# Refining a nanobody against a Leptospira tetratricopeptide repeat protein

The target, a tetratricopeptide repeat protein from Leptospira or possibly one domain of it: MRKYILLIFLLTTNINSDSLKNREIYTSECSKRNMISCYNLGHMFLYGIDGEKDLINAQKYFTLACNSNIEDACFGLTQMSKDGLGPENDLYKYTDYLSKLCQKGDSNNCGKLGNIFYNGNLVPKDLSKAHEYFKKSCNGGNDLGCAKVKVIQIEINNQQ

The starting binder, a nanobody (VHH) numbered sequentially along its chain: EVQLVESGGGLVQAGGSLRLFCAASGFTISLANMAWLRQAPGKRREWVALILMDGRAYYADSVKDRFTISRDNAKNTVSLQMNSLKPEDTAIYFCARLFFFEVGLWGQGTQVTVSS

The predicted pose of the binder on its target:
Amino acid sequence: MRKYILLIFLLTTNINSDSLKNREIYTSECSKRNMISCYNLGHMFLYGIDGEKDLINAQKYFTLACNSNIEDACFGLTQMSKDGLGPENDLYKYTDYLSKLCQKGDSNNCGKLGNIFYNGNLVPKDLSKAHEYFKKSCNGGNDLGCAKVKVIQIEINNQQ
Amino acid sequence: EVQLVESGGGLVQAGGSLRLFCAASGFTISLANMAWLRQAPGKRREWVALILMDGRAYYADSVKDRFTISRDNAKNTVSLQMNSLKPEDTAIYFCARLFFFEVGLWGQGTQVTVSS
């Protein structure tokens, strides 16, 4: 049975044909290494704008954009996999992207990663990983990360 | 903290107009693909309008030529101009950053009620 969110993507056929030439424009721009255009081309395939829906090509072009540091494409790949629209190994594309930025010392992306594992809406909830990433965010100078370390430590202790 | 706050909804007579606003904080809207969605009572949430990072806009057939999505990058806002409103447009309207609504990154919505 299809997930509720999958039906939202499949029912976007109401997005109109006024953009009929935009798939061609985005294809040309993407082939010239405009990665934002690759990401937008993925939307054309996902929503069936200027052509039929094509989830394989949507995933292909989101992957090109994600590998070129278009954050929203990485998130989109993870969301598509959670909705059953791609292979399971894409479930973690966004968290892998954030993990690389966190390892380079970006405390804000450490905090985003902590939130993802804490909330469990995108990937399975994991309090131990959430705590680890909030700690890295805190040590990198993110005051909100420090507050989250305290909150999640209490929650972990209460579950033991 | 990422936040989206919708405003501008209300009660309006059929044939009338409303302008909805979405104020974003915690991210820069020019670096995101943004959308308006709506949900009528007892119906599924549906896409209404989409504005991509390059400024191109797309509309559902039911609102084409009546609604206009736009953004103001200096104010970090997205707006939806709704003209020639019909009772069928009655819904809660939501602003969303594409792909982020599943993790609660949309606003509480703003009610639009169109009376005949």

The site was mostly helical. Target Tyr26, Asn40 and Met44 faced the binder's CDR2, with Asn40 and His43 hydrogen-bonding to CDR1. CDR3 lay against a largely nonpolar patch around target Leu46, Phe62 and Phe75, bordered by Asp72.

All structures were modeled, and every effect on binding is a prediction that no experiment has tested.

## Step 1: F101K

Binder Phe101, in CDR3, had no steady contact with the target. With lysine there, the design scored above the start and became the current lead. Lys101 rested against target Phe75, and binder Phe99 gained contact with target Tyr39. Lysine's hydrocarbon stem probably suited the aromatic surface while leaving its charge in water.

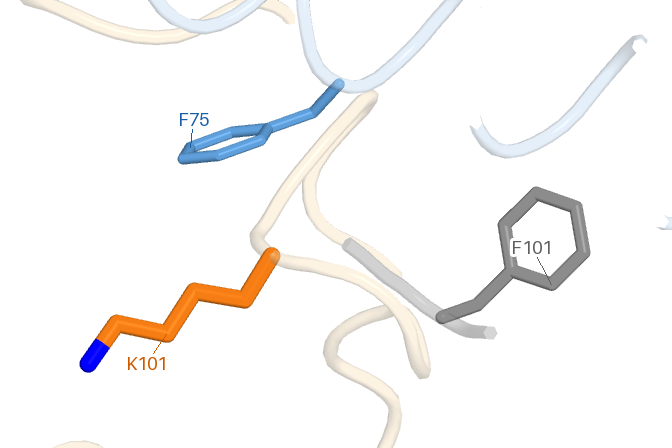
F101K beside target Phe75, with the old side chain in gray, the new one in orange and the target in blue. The close-ups each come from a single predicted structure, whose polar contacts are dashed; a bond that most other predictions lack is treated as absent in the text.

## Step 2: R97K

Binder Arg97, in CDR3, formed a salt bridge with target Asp72. The lysine variant scored below the current lead. Lys97 kept the bridge, and binder Lys101 added contact with target Gln79, so the contacts did not explain the decline. Arginine's broader charged group may engage the carboxylate better.

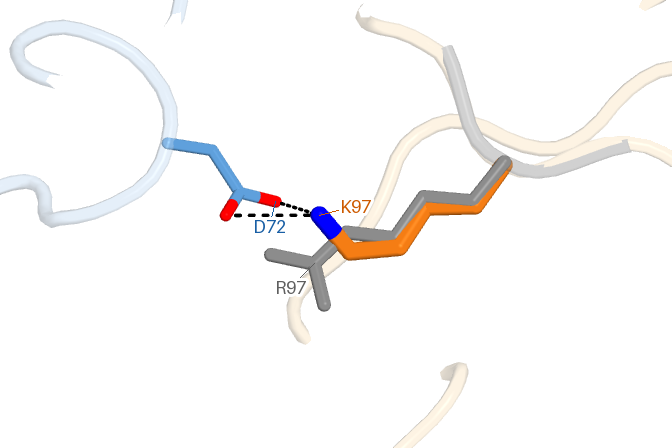
R97K with target Asp72.

## Step 3: L98M

Binder Leu98, in CDR3, lay against target His43. Methionine scored below leucine, and the complex could not be modeled with confidence. A branched, less flexible side chain may have helped hold the loop in shape.

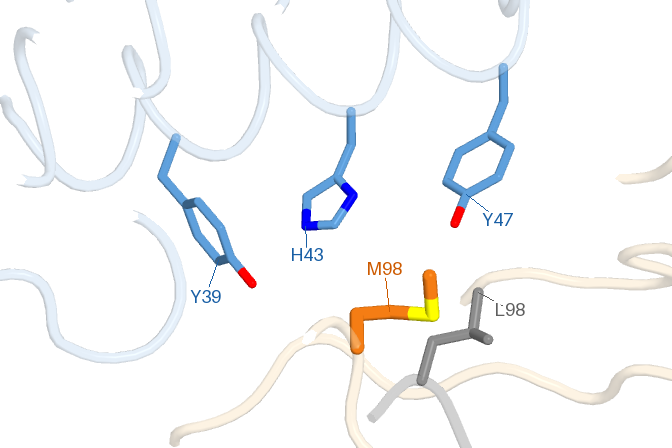
L98M near target Tyr39, His43 and Tyr47.

## Step 4: M53W

In the current lead, binder Met53 of CDR2 touched target Tyr39. Tryptophan left the design scoring below that lead. Trp53 met target Ile36 instead, suggesting that the rigid ring could not settle where the flexible methionine had.

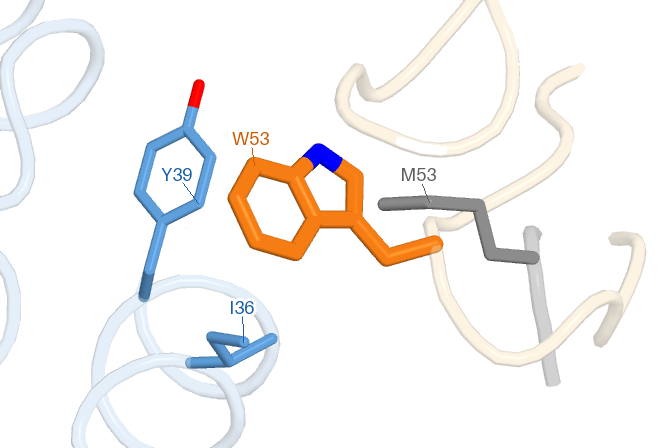
M53W with target Ile36 and Tyr39.

## Step 5: N33F + Y58K

Binder Asn33, in CDR1, hydrogen-bonded to target Asn40 and His43. Binder Tyr58, in CDR2, hydrogen-bonded to target Tyr26 and touched Asn22, Met44 and Ile49. The pair scored far below the current lead, and no reliable pose emerged. Phenylalanine cannot replace an amide's hydrogen bonds, and lysine lacks tyrosine's flat face, so either could have been responsible.

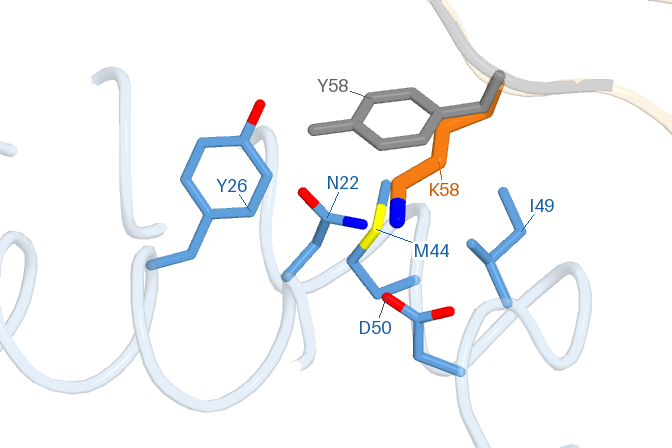
Y58K among target Asn22, Tyr26, Met44 and Ile49.

## Step 6: Y58M + F99Y

This step again replaced binder Tyr58, the partner of target Tyr26, along with CDR3's Phe99, which nestled among target Tyr39, His43, Leu46, Phe62, Phe75 and Gly76. The result scored far below the current lead, with its placement uncertain. Two extensively engaged rings had changed together, so this step alone could not separate their effects.

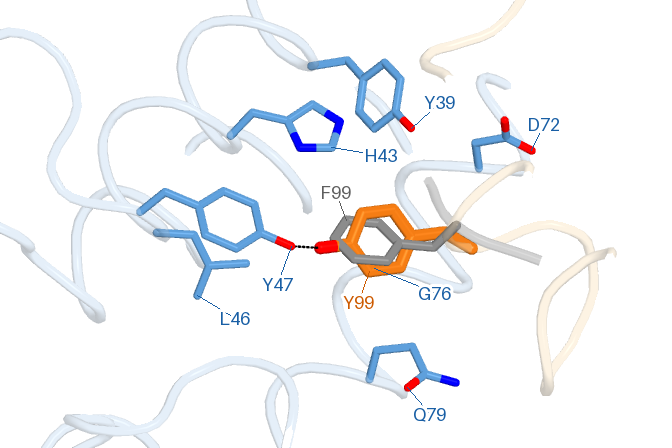
F99Y near target Tyr39, His43, Leu46 and Gly76.

## Step 7: F99Y

Here the only change was a hydroxyl on binder Phe99, the ring contacting target Leu46, Phe62 and their neighbors. This design also scored far below the current lead and lacked a trustworthy pose. The pocket probably had neither room nor a hydrogen-bond partner for the hydroxyl, which could by itself account for the previous result.

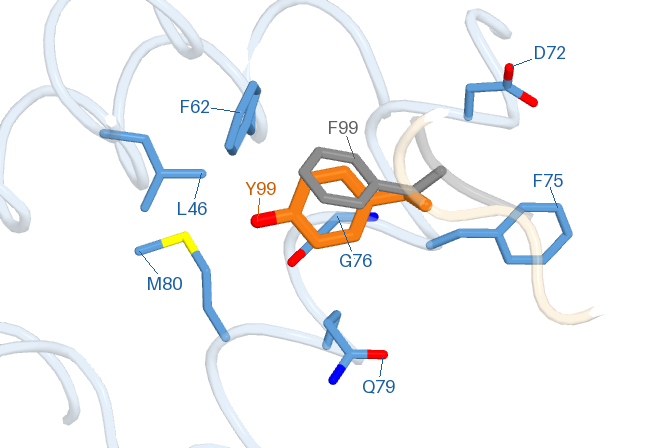
F99Y with target Leu46, Phe62, Phe75 and Gly76.

## Step 8: N33L + V103T

Binder Asn33 bonded to target Asn40 and His43, while Val103, in CDR3, had no steady contact in the current lead. Together the substitutions scored far below that lead, and the binding arrangement was unresolved. Leucine is close to asparagine in size but nonpolar, making lost hydrogen bonds the likelier cause, although neither change was isolated.

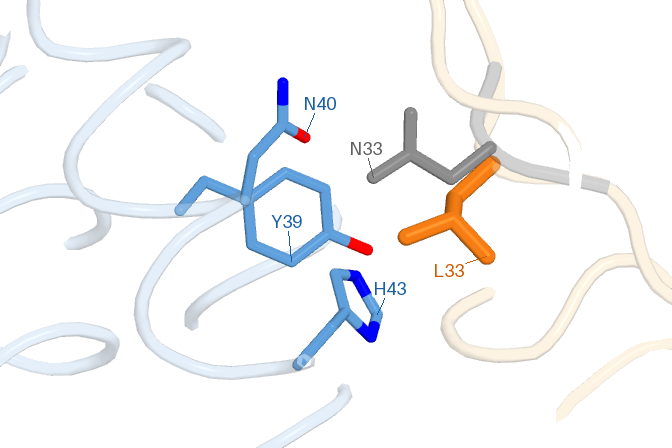
N33L facing target Tyr39, Asn40 and His43.

## Step 9: L52F + R56K

In CDR2, binder Leu52 touched target Tyr26 and Asn40, and Arg56 leaned on Tyr26. This combination scored above the current lead and replaced it. Phe52 kept leucine's partners and also reached target His43 and Met44, while Lys56 hydrogen-bonded to target Asn22. The ring plausibly filled the space better, though the new hydrogen bond may also have contributed.

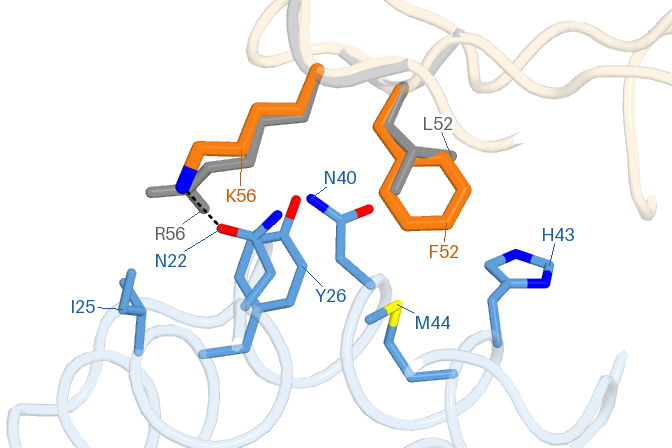
L52F + R56K with target Asn22, Tyr26, Asn40, His43 and Met44.

## Step 10: F52G + V103S

Binder Phe52 spanned target Tyr26, Asn40, His43 and Met44, whereas Val103 had no regular partner. The double variant scored far below the current lead, with no dependable model of the complex. Removing the ring probably left a cavity in the interface, but a contribution from serine could not be excluded.

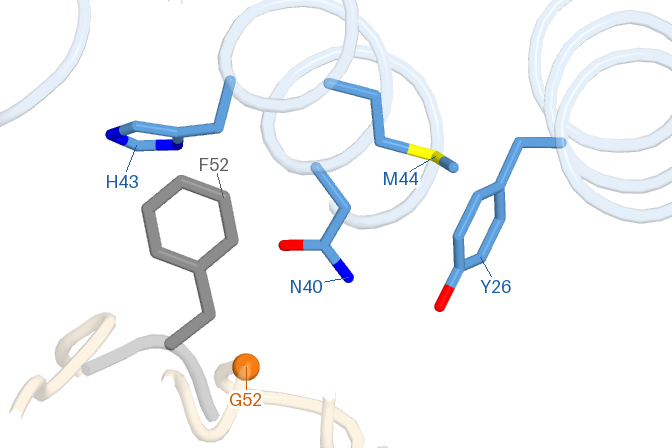
F52G with target Tyr26, Asn40, His43 and Met44.

## Step 11: G104R

Binder Gly104, in CDR3, made no lasting contact with the target. Arginine scored about level with it, and the current lead was retained. Although the pose shifted, Arg104 found no steady partner either, presumably remaining in solvent.

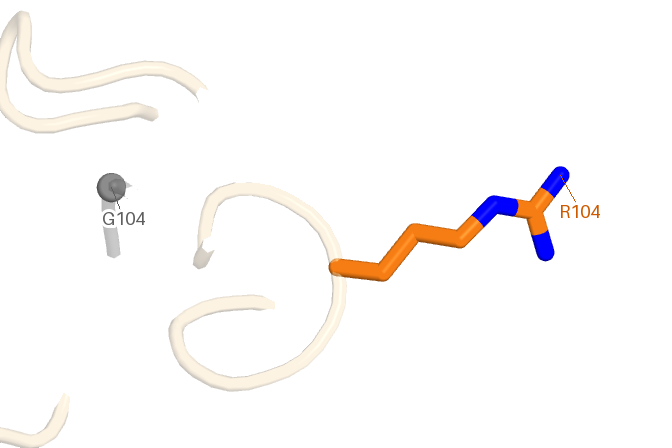
G104R, with no target residue close enough to be drawn.

## Step 12: V103G

Binder Val103, still without a steady contact, was now changed alone. Glycine scored above valine and was carried forward. Gly103 only grazed target Gln79. Binder Leu98 moved onto target Tyr47, giving up its contact with His43 and a backbone hydrogen bond to Tyr39. These exchanges did not clearly explain the gain, but glycine may have let CDR3 relax.

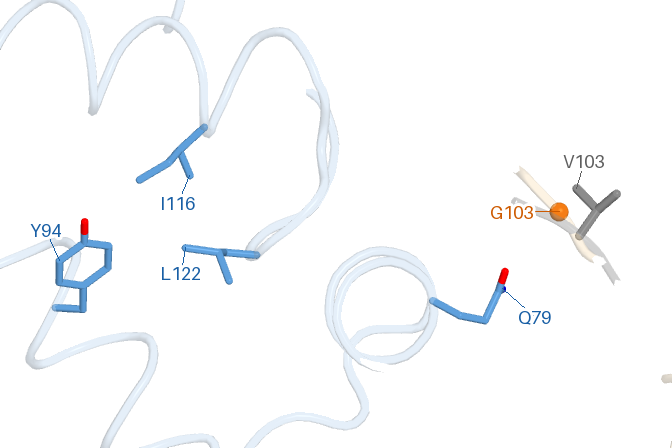
V103G near target Gln79.

## Step 13: L98P

Binder Leu98 now rested on target Tyr47. With proline, the design scored far below the current lead. Pro98 merely brushed target Tyr39, His43 and Asp72, and the pose shifted. Binder Leu50 lost target Tyr47, binder Phe99 lost target Tyr39, and binder Tyr58 lost its hydrogen bond to target Tyr26. Proline's constrained backbone likely distorted CDR3 and unsettled the wider interface.

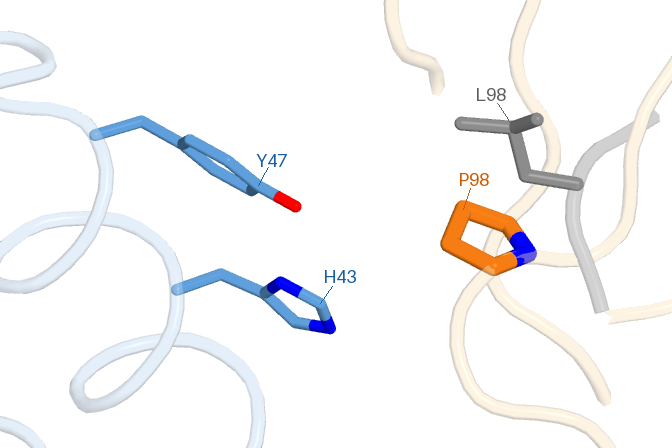
L98P with target His43 and Tyr47.

## Step 14: L50I + K56G

In CDR2, binder Leu50 touched target Tyr47, and Lys56 lay against target Asn22. The pair scored above the current lead and succeeded it. In a shifted pose, Ile50 met target His43 and Gly56 skimmed Leu20. Binder Asp54 gained a salt bridge to target Lys21, Tyr58 hydrogen-bonded to that lysine's backbone, and Lys101 regained target Phe75. The repositioning probably helped, but neither substitution could be credited alone.

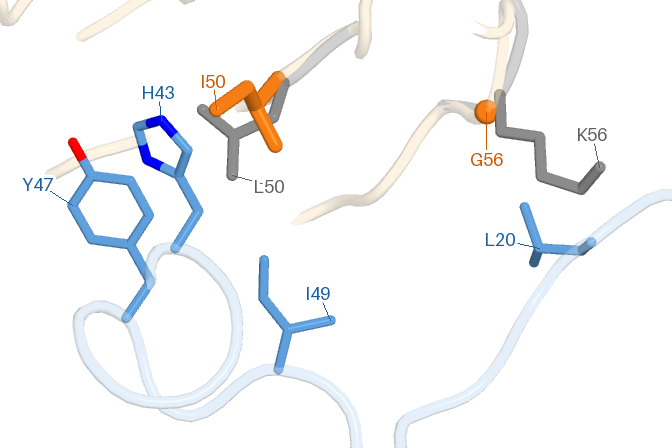
L50I + K56G with target Leu20, His43, Tyr47 and Ile49.

## Step 15: K101L + G103P

Binder Lys101 lay on target Phe75, and Gly103 lightly touched Gln79. This variant scored below the current lead. The pose changed, with Leu101 on target Tyr47 and Pro103 lacking a steady partner. Binder Ile50 gained target Ile49, and binder Ala57 formed a backbone hydrogen bond with target Ser19. However, binder Ile50 and Phe52 lost target His43, binder Asn33 lost target Tyr39, and binder Asp54 approached the like-charged target Glu29. Either substitution may have reshaped CDR3 and displaced the binder.

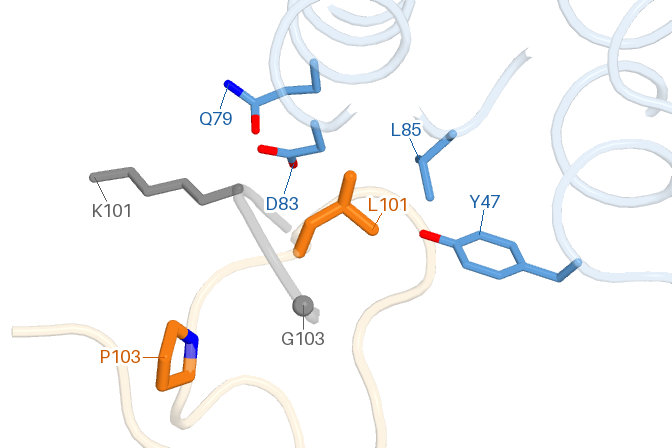
K101L + G103P near target Tyr47, Gln79, Asp83 and Leu85.

## Step 16: Y58L

Binder Tyr58 touched target Leu20, Met44 and Ile49 and hydrogen-bonded to Tyr26 and the Lys21 backbone. Leucine scored far below it. Leu58 kept only Met44 and Ile49. As the pose shifted, binder Ile50 lost target His43, binder Phe52 lost target Met44, and binder Asp54 neared target Glu29. Hydrophobic contact alone apparently could not replace tyrosine's reach and hydrogen bonding.

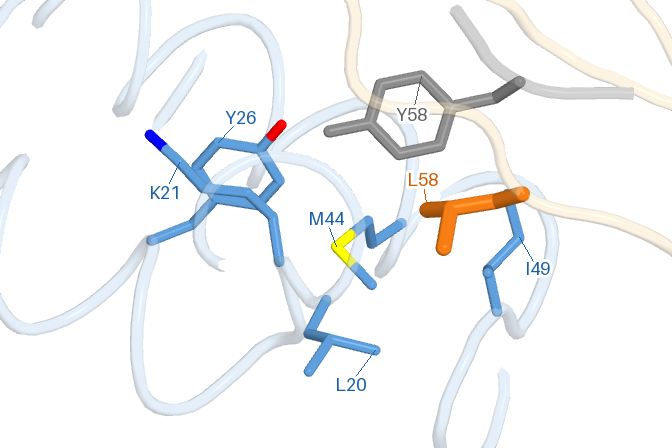
Y58L with target Leu20, Lys21, Tyr26, Met44 and Ile49.

## Step 17: N33H + K101M

Binder Asn33 touched target Tyr39 and hydrogen-bonded to Asn40 and His43, while Lys101 lay on Phe75. The combination scored far below the current lead. His33 still touched Tyr39 and His43 but hydrogen-bonded only to Asn40, and Met101 scarcely reached Phe75. Binder Ile50 gained target Tyr47, but binder Asp54 lost its bridge to target Lys21. Weakened polar pairing was a plausible cause, though the two changes were not separated.

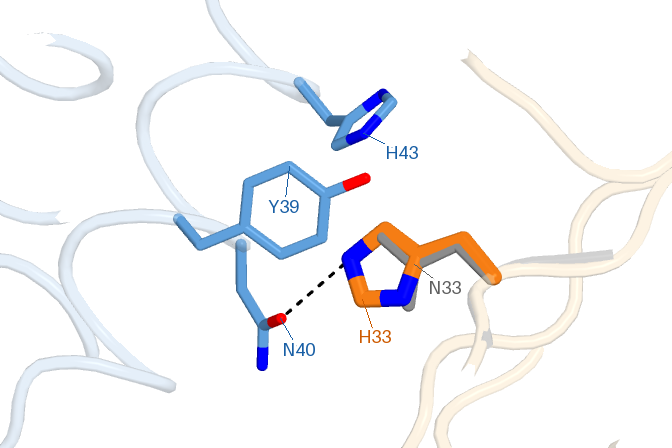
N33H with target Tyr39, Asn40 and His43.

## The final design

The best design came from step 14 and carried L50I + L52F + R56G + F101K + V103G. It scored far above the start, and its interface was predicted with confidence.

Its sequence: EVQLVESGGGLVQAGGSLRLFCAASGFTISLANMAWLRQAPGKRREWVAIIFMDGGAYYADSVKDRFTISRDNAKNTVSLQMNSLKPEDTAIYFCARLFFKEGGLWGQGTQVTVSS

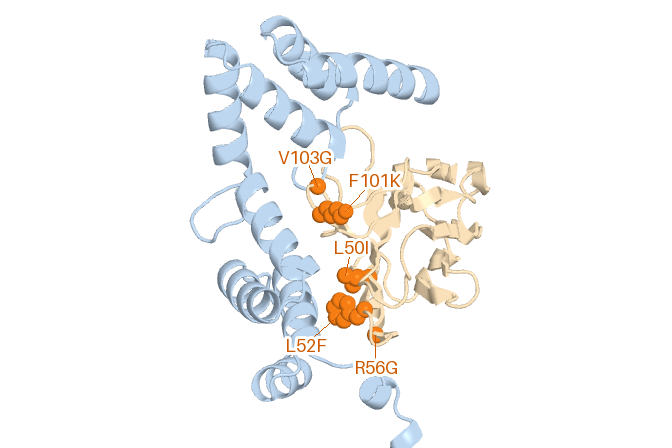
The final complex, with the target in pale blue, the binder in pale orange and the side chains that differ from the start as orange spheres.

## What this target wants

The predictions favored three aromatic anchors on the binder: Phe99 in the pocket around target Leu46, Phe62 and Phe75; Phe52 across target Tyr26, Asn40, His43 and Met44; and Tyr58, combining nonpolar contact with hydrogen bonds to target Tyr26 and Lys21.

Around these, the models favored a small amide at binder position 33 for target Asn40 and His43, and arginine at 97 for target Asp72. Binder Asp54 and Glu102 completed the charge pairing with target Lys21 and Lys82. Binder Trp47 and Leu98 covered target Tyr47, Met53 met target Tyr39, and Lys101 lay on target Phe75. Glycine was preferred to valine at 103, while Ile50 and Gly56 were supported only as a pair.

The predictions argued against a hydroxyl at 99, leucine at 58, proline or methionine at 98, tryptophan at 53 and lysine at 97. Replacing Asn33 or Lys101, or stripping the ring from 52, also looked unfavorable, although those changes were only tried alongside others.